Student: How does a binder grip a site where greasy side chains on a helix and nearby strands are mixed with arginine, histidines and other polar groups?

Tutor: It has to cover the nonpolar patches without crowding them or leaving buried polar groups unpartnered. The target here is 5-hydroxyisourate hydrolase isoform X1 from Pristiophorus japonicus. Nothing is measured in a lab: structures and outcomes alike are computed predictions.

Student: The target sequence is: MSTLRLLHIQDHLITNKSNCPDRSMAQSPLTTHILNTAQGVPATHVAVSVSRLEDKDWVEIARGVTNSDGRCPDLLTSQTFIPGTYKMKFATAEYWESLKMPSFYPYIEIVFYILDTSQKYHIALLLSPFSYSTYRGS

The starting design, a 93-residue helical minibinder, is: SSEISRLIQQYAATGQDDLDPLGEYFMNKYTEYFLQGKYAYSEKDRQFFIKKQEQLLKEMDKAIKNYKNKEMKYAMSIILKIFNLFLEAVKNQ

Co-folded model of the target and the binder:
């Protein structure tokens, strides 16, 4: 398991991809990045949905699937991005099932405030079968 | 590089693929910082996680010196060499 993780990290070094988003493209004000830390790879094909709290009900405003880099680059537009309480839901059990790995969480939800819509918000998810952590990137 | 491949083979030959709790801590934290840096959304975050990798490897070097189990100490020393080569490669990207 440790040997396989080292080999996966090595593979990422061979891949010469730029990770800087192109500012001239339409950029979502709310983005996510899912990293499979158990295997040392991006989490590909994870279903993601975004909801906003409206009068005590969660209203889904976007959905997507992570690409080969573990990102959903066009999840929201500025037209739908207003101040409020947001939730991202990650269909992580299906992801681990596709890898034939047992896992603990049926899904993961991350709830956060958006107060200043002139900023961009990047929600990172570090994902393992039996643990996760999250942080806001800059 | 071929040196990283050689060191990974050398590590695999130790038979220590199941690390002790301290070894798992360093493996997990390095993997997290590496991925966060490689896939960072901004250059600011990329540099932050490169610094976290540097700090972690200094901690790891100190911790390895205090290992009592000779087989685990040897295996972890090889992993540290691999991590240093990974870090140098990341810094040059």
């Amino acid at each position: 398991m440790s040997t396989l993780r080292l080999l996966h990290i090595q593979d990422h070094l061979i891949t010469n991809k730029s990770n800087c988003p192109d500012r001239s493209m339409a950029q979502s004000p709310l983005t996510t990045h899912i990293l499979n830390t158990a295997q040392g790879v991006p989490a590909t094909h994870v279903a993601v949905s975004v909801s906003r709290l409206e009068d005590k009900d969660w209203v889904e405003i976007a959905r997507g699937v992570t690409n080969s880099d573990g990102r959903c680059p066009d999840l929201l537009t500025s037209q739908t991005f207003i101040p409020g309480t947001y939730k991202m839901k990650f269909a992580t059990a299906e992801y681990w099932e596709s890898l034939k790995m047992p896992s603990f969480y049926p899904y993961i939800e991350i709830v956060f405030y958006i107060l200043d819509t002139s900023q961009k918000y990047h929600i990172a998810l570090l994902l393992s079968p039996f643990s996760y952590s999250t942080y806001r990137g800059s | 590089s071929s040196e990283i491949s050689r060191l990974i083979q050398q590590y695999a030959a130790t038979g220590q693929d199941d690390l002790d709790p301290l070894g798992e801590y360093f493996m997990n934290k390095y993997t997290e910082y590496f991925l966060q840096g490689k896939y960072a959304y901004s250059e600011k975050d990329r540099q932050f996680f490169i610094k976290k990798q540097e700090q972690l490897l200094k901690e790891m070097d100190k911790a390895i010196k205090n290992y009592k189990n000779k087989e685990m100490k040897y295996a972890m020393s090889i992993i540290l060499k691999i991590f240093n080569l990974f870090l140098e490669a990341v810094k040059n990207q």

Each mutant is compared with the parent, the best design so far. Take Met27Asn, Asn28Ser and Phe49Tyr. Binder Met27 rests on target Arg5 and Leu6, Asn28 hydrogen-bonds to Arg5, and Phe49 meets target Tyr135. Better, worse or tie?

Tutor: Predicted worse, with no reliable bound arrangement to inspect. Lost nonpolar cover may matter, but no single substitution can be blamed.

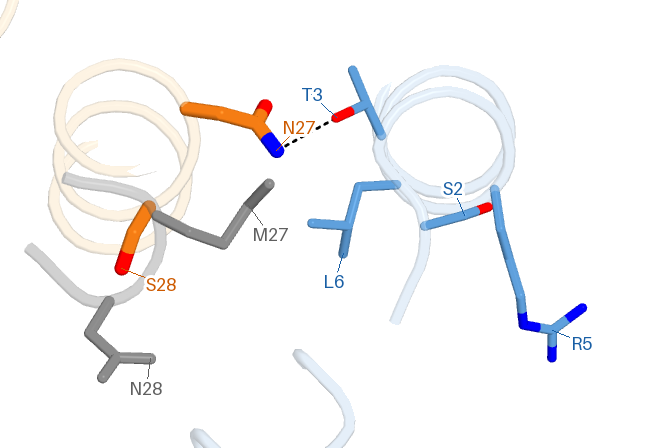
Met27Asn and Asn28Ser near target Arg5 and Leu6, with old side chains gray, new ones orange and target residues blue. These views use one predicted model apiece and draw its polar contacts as dashes; the discussion ignores those that don't recur across predictions.

Student: Next are Asn28Tyr, Phe34Tyr and Phe86Met. Besides the Asn28 bond, this involves Phe34, on target Ile9, His12 and Leu13, and Phe86, on Leu6, Ile9, Gln10 and Leu13. Is predicted binding worse?

Tutor: Yes, and the complex is too uncertain to read. Tyr28 might crowd its neighbours, or Tyr34 might bury a hydroxyl.

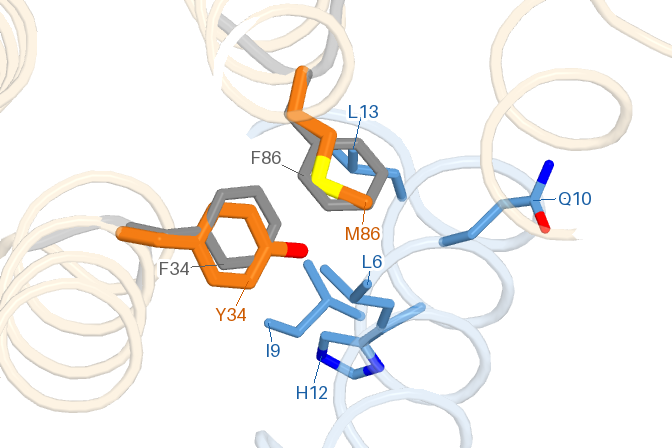
Phe86Met and Phe34Tyr beside target Ile9, His12 and Leu13.

Student: Now Phe86Met, at that same patch, with Val90Ile, where valine grazes target Leu13. Keep, cut or indifferent?

Tutor: Indifferent; predicted binding is flat. Met86 loses target Leu6 but holds its other partners, and Ile90 settles against Leu13. Position 86 apparently needs no aromatic ring.

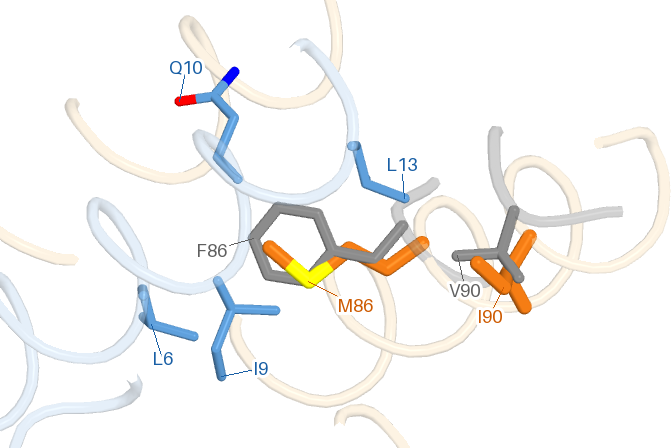
Phe86Met and Val90Ile with target Leu6, Ile9, Gln10 and Leu13.

Student: How would you tag Leu35Trp? The binder's leucine sits on the target's own Leu35, Thr37 and Gly40.

Tutor: A predicted tie. Tryptophan keeps Gly40 and reaches target His8 and His12, while binder Tyr39 loses its hold on His12. The ring seems to trade contacts evenly.

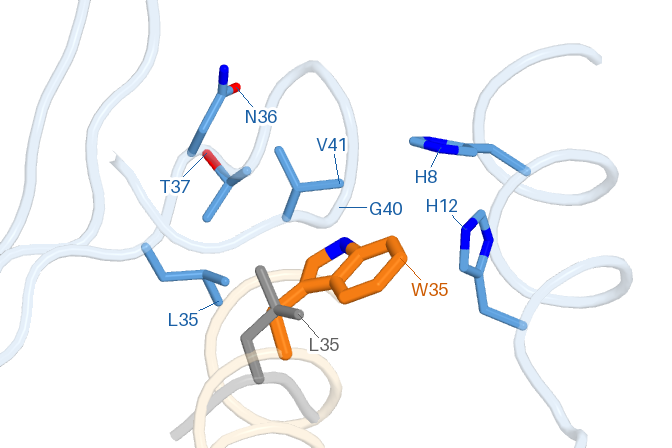
Leu35Trp among target His8, His12, Leu35, Thr37 and Gly40.

Student: Consider Leu35Glu, Gln36Leu and Ile82Phe. Leu35 lies as before, Gln36 touches target Leu126 and hydrogen-bonds to Tyr135, and Ile82 contacts target Leu6. Does this fare worse?

Tutor: Yes, it is predicted worse, without a dependable docking. Putting a carboxylate in leucine's largely nonpolar seat is a plausible cost, though either companion could contribute.

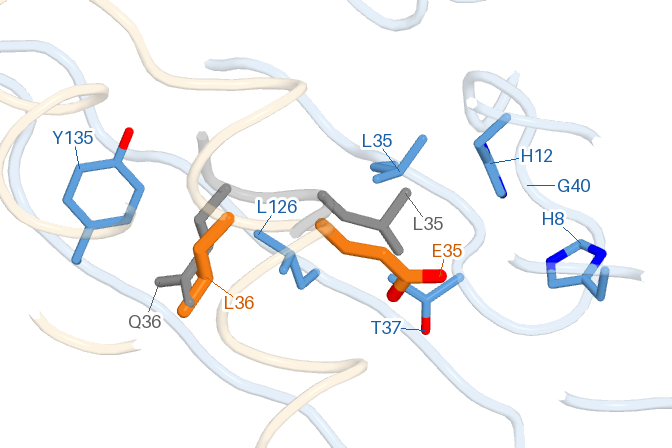
Leu35Glu and Gln36Leu near target Leu35, Thr37, Leu126 and Tyr135.

Student: What is your call on Asp45Glu? The aspartate hydrogen-bonds to Ser138, the target's last residue.

Tutor: Indifferent; computed binding holds level. Glutamate only brushes target Tyr135, Gly137 and Ser138, so those bonds, perhaps exposed to competing water, seem to be worth little.

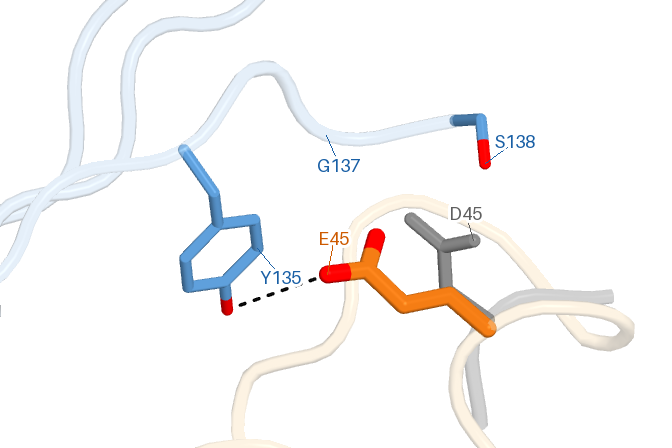
Asp45Glu beside target Tyr135, Gly137 and Ser138.

Student: Tag Gln36Ala, at the glutamine that touches target Leu126 and bonds to Tyr135.

Tutor: Predicted far better, so it becomes the parent. Alanine keeps only Leu126. Binder Glu32 gains a hydrogen bond to target Ser133 and Tyr41 reaches target Gly137, although Tyr39 loses some contacts. A small side chain probably lets the helix settle against the strands and avoids stripping water from an amide.

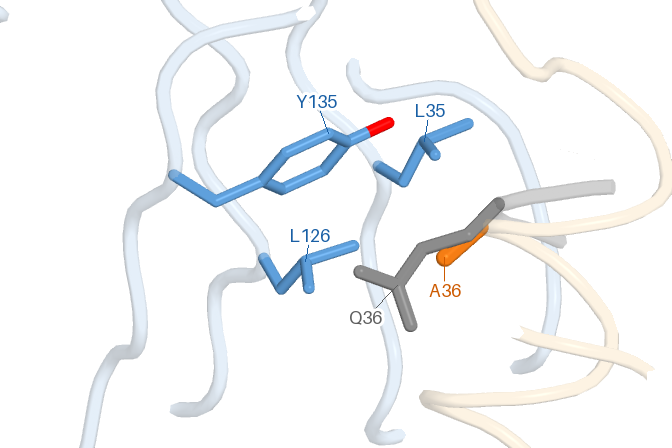
Gln36Ala with target Leu35, Leu126 and Tyr135.

Student: Binder Tyr41 now lies against target His122, Gly137 and Ser138. Is Tyr41Asp worse than the parent?

Tutor: Yes, in the prediction. Aspartate forms a salt bridge with target Arg71 and a hydrogen bond to His122, but leaves Gly137 and Ser138. For so short a side chain, the new polar pairs may not repay the lost ring.

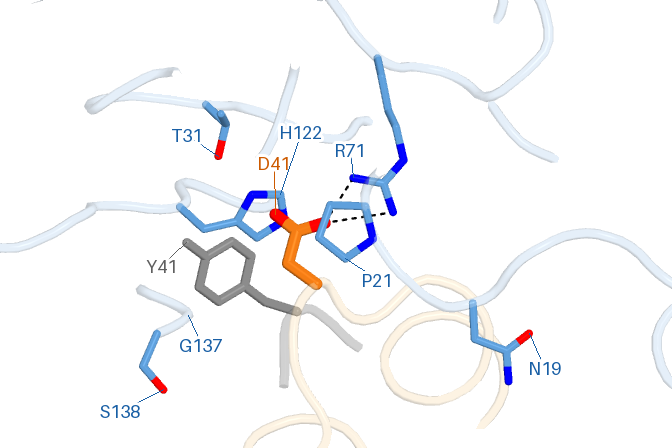
Tyr41Asp near target Arg71, His122, Gly137 and Ser138.

Student: Then Tyr30Asn, Tyr41Glu and Asp45Ser. Tyr30 skims target Ile9, Tyr41 lies as described, and Asp45 holds Gly137 and Ser138. Keep, cut or indifferent?

Tutor: Indifferent; expected binding is unchanged. Asn30 has no lasting contact and Ser45 only faint ones. Glu41 pairs with target Arg71 and touches Asn19 and His122. Its longer reach may suit better than aspartate's, or the companions may compensate.

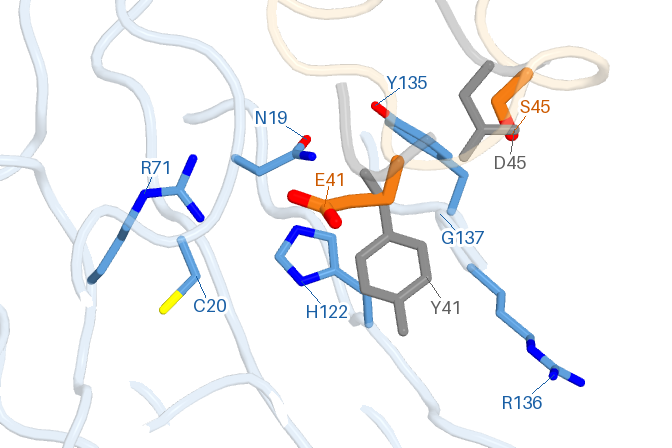
Tyr41Glu and Asp45Ser near target Asn19, Arg71, His122 and Gly137.

Student: Tag Ala12Val, Glu32Gln and Phe83Ser. Ala12 grazes target Thr3, Glu32 touches Thr37 and Leu126 and bonds to Ser133, and Phe83 meets Leu6.

Tutor: A tie, as modelled. Val12 rests on Thr3, Ser83 drops out of contact, and Gln32 keeps all of glutamate's partners. That suggests position 32 can manage without a charge.

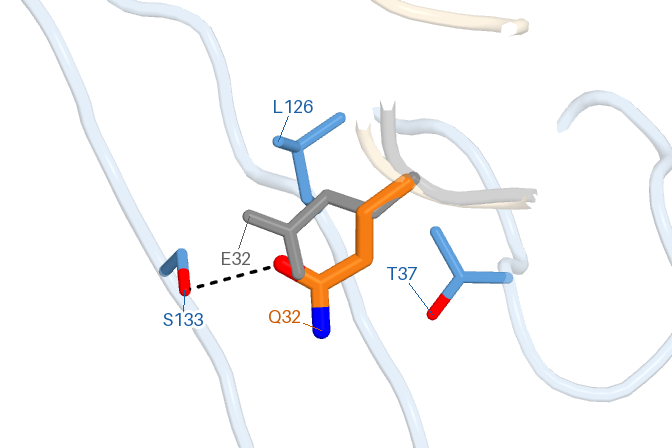
Glu32Gln with target Thr37, Leu126 and Ser133.

Student: What about Glu32Ile with Lys44Glu? Glu32 has those same partners, and Lys44 just brushes target Ser138. Is it worse?

Tutor: Yes, predicted far worse, and no trustworthy complex emerges. Isoleucine cannot bond to Ser133 as glutamate and glutamine do, but the charge reversal at 44 could also be responsible.

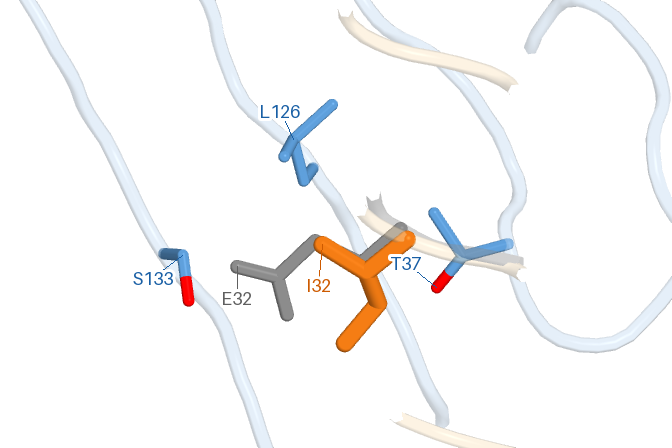
Glu32Ile near target Thr37, Leu126 and Ser133.

Student: Give me a call on Asp17Val, Asn28Tyr and Glu32Tyr. Asp17 sits on target Met1 and hydrogen-bonds to Ser2 and Thr3, while Asn28 bonds to Arg5 and Glu32 to Ser133.

Tutor: Cut; predicted binding falls sharply, and the binder finds no convincing placement. Replacing these polar residues with greasy or bulky ones may break bonds and cause crowding together.

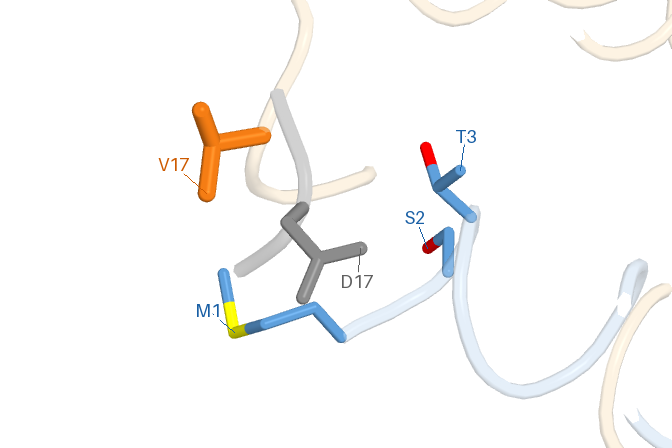
Asp17Val beside target Met1, Ser2 and Thr3.

Student: Phe49 contacts target Tyr135, and Ala89 contacts target Leu13. Which tag fits Phe49Leu with Ala89Phe?

Tutor: Predicted far worse, with the geometry unresolved. Leucine may cover Tyr135 poorly, or phenylalanine may not fit where a methyl group did.

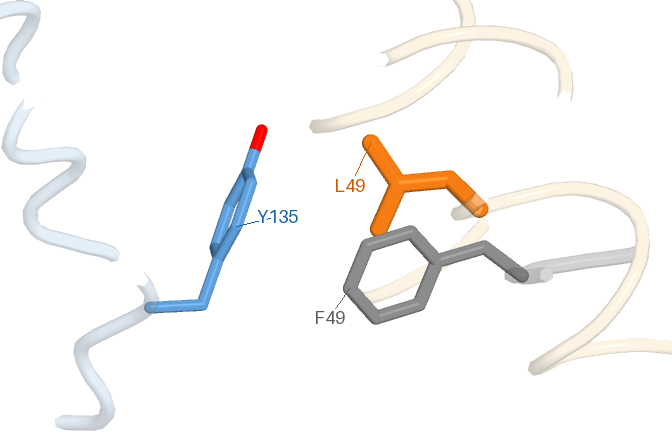
Phe49Leu next to target Tyr135.

Student: Now Met27Thr and Phe86Ile. Met27 touches target Arg5 and Leu6, and Phe86 spans Leu6, Ile9, Gln10 and Leu13. Is this mutant worse?

Tutor: No, it is predicted better, and becomes the parent. Thr27 keeps Arg5, Ile86 keeps Ile9 and Leu13, and binder Asn28 gains hydrogen bonds to target Thr37 and Ser128. Trimmer side chains may seat the target helix more comfortably, though neither earns the credit alone.

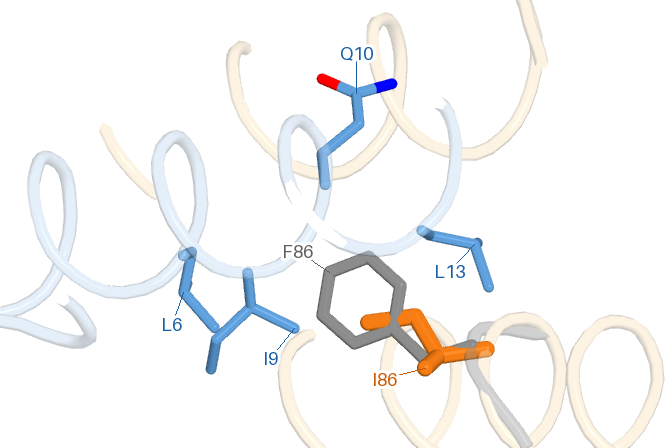
Phe86Ile with target Leu6, Ile9, Gln10 and Leu13.

Student: Your call on Ile4Leu, Asn28Asp and Leu35Trp? Ile4 touches target Gln10, Asn28 has those new bonds, and Leu35 meets target His12, Leu35, Thr37 and Gly40.

Tutor: Keep; predicted binding improves, and this is the new parent. Leu4 stays on Gln10. Asp28 forms a salt bridge with target Arg5, which binder Glu24 gives up, and Trp35 spreads over His8, Ile9, His12, Thr37 and Gly40. Charge pairing and broader cover may both help, but tryptophan alone only tied in an earlier parent.

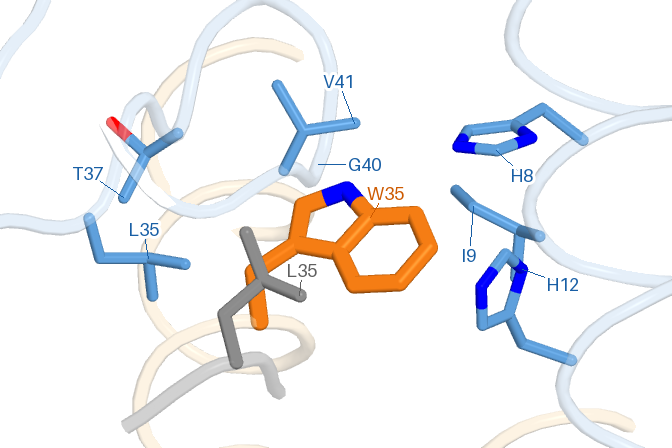
Leu35Trp among target His8, Ile9, His12, Thr37 and Gly40.

Student: Tag Lys38Arg, Ala40Met and Ile79Met. Lys38 lies on target His12 and bonds to its backbone, while Ala40 and Ile79 graze target Tyr135 and Met1 respectively.

Tutor: Predicted far worse. Arg38 bonds to target His12 and the Asn16 backbone, Met40 skims Asn19, Cys20 and Arg71, and Met79 touches Met1 and Leu6. Binder Tyr41 loses target Tyr135 and Gly137, hinting at a displaced loop, but the contacts hardly explain so large a drop.

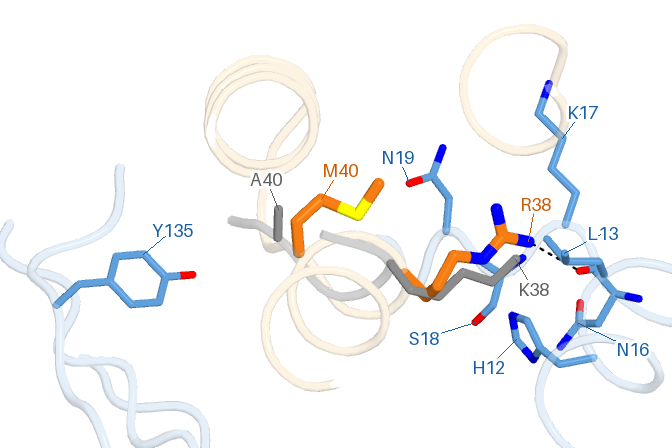
Lys38Arg and Ala40Met near target His12, Asn16, Asn19 and Tyr135.

Student: Which design is best overall?

Tutor: The one carrying Ile4Leu, Met27Thr, Asn28Asp, Leu35Trp, Gln36Ala and Phe86Ile. It is predicted to bind far better than the start, with a confidently modelled interface.

Its sequence is: SSELSRLIQQYAATGQDDLDPLGEYFTDKYTEYFWAGKYAYSEKDRQFFIKKQEQLLKEMDKAIKNYKNKEMKYAMSIILKIFNLILEAVKNQ

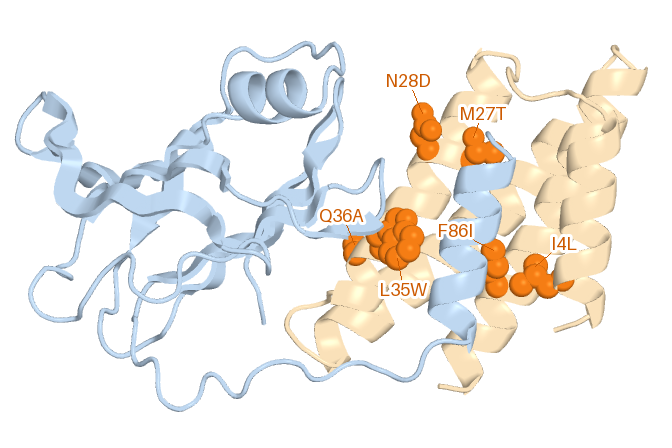
The final complex, with the target pale blue, the binder pale orange and the changed side chains as orange spheres.

Student: So what does this target want from a binder?

Tutor: The predictions favor nonpolar cover for the target helix's Leu6, Ile9 and Leu13, supplied by binder Ile8, Phe34, Ile82, Ile86 and Ala89. Against target Leu126 they favor a small residue at binder position 36, the clearest lesson because alanine there is tested alone.

With less certainty, they favor threonine at 27, aspartate at 28 facing target Arg5, glutamate or glutamine at 32, leucine or tryptophan at 35, and rings at 41 and 49 by target His122 and Tyr135. They disfavor aspartate at 41. Bulk at 28 or 89, isoleucine or tyrosine at 32, and a charge at 35 also look risky, though each appears only alongside other substitutions. Throughout, a comfortable fit seems to matter more than an extra hydrogen bond.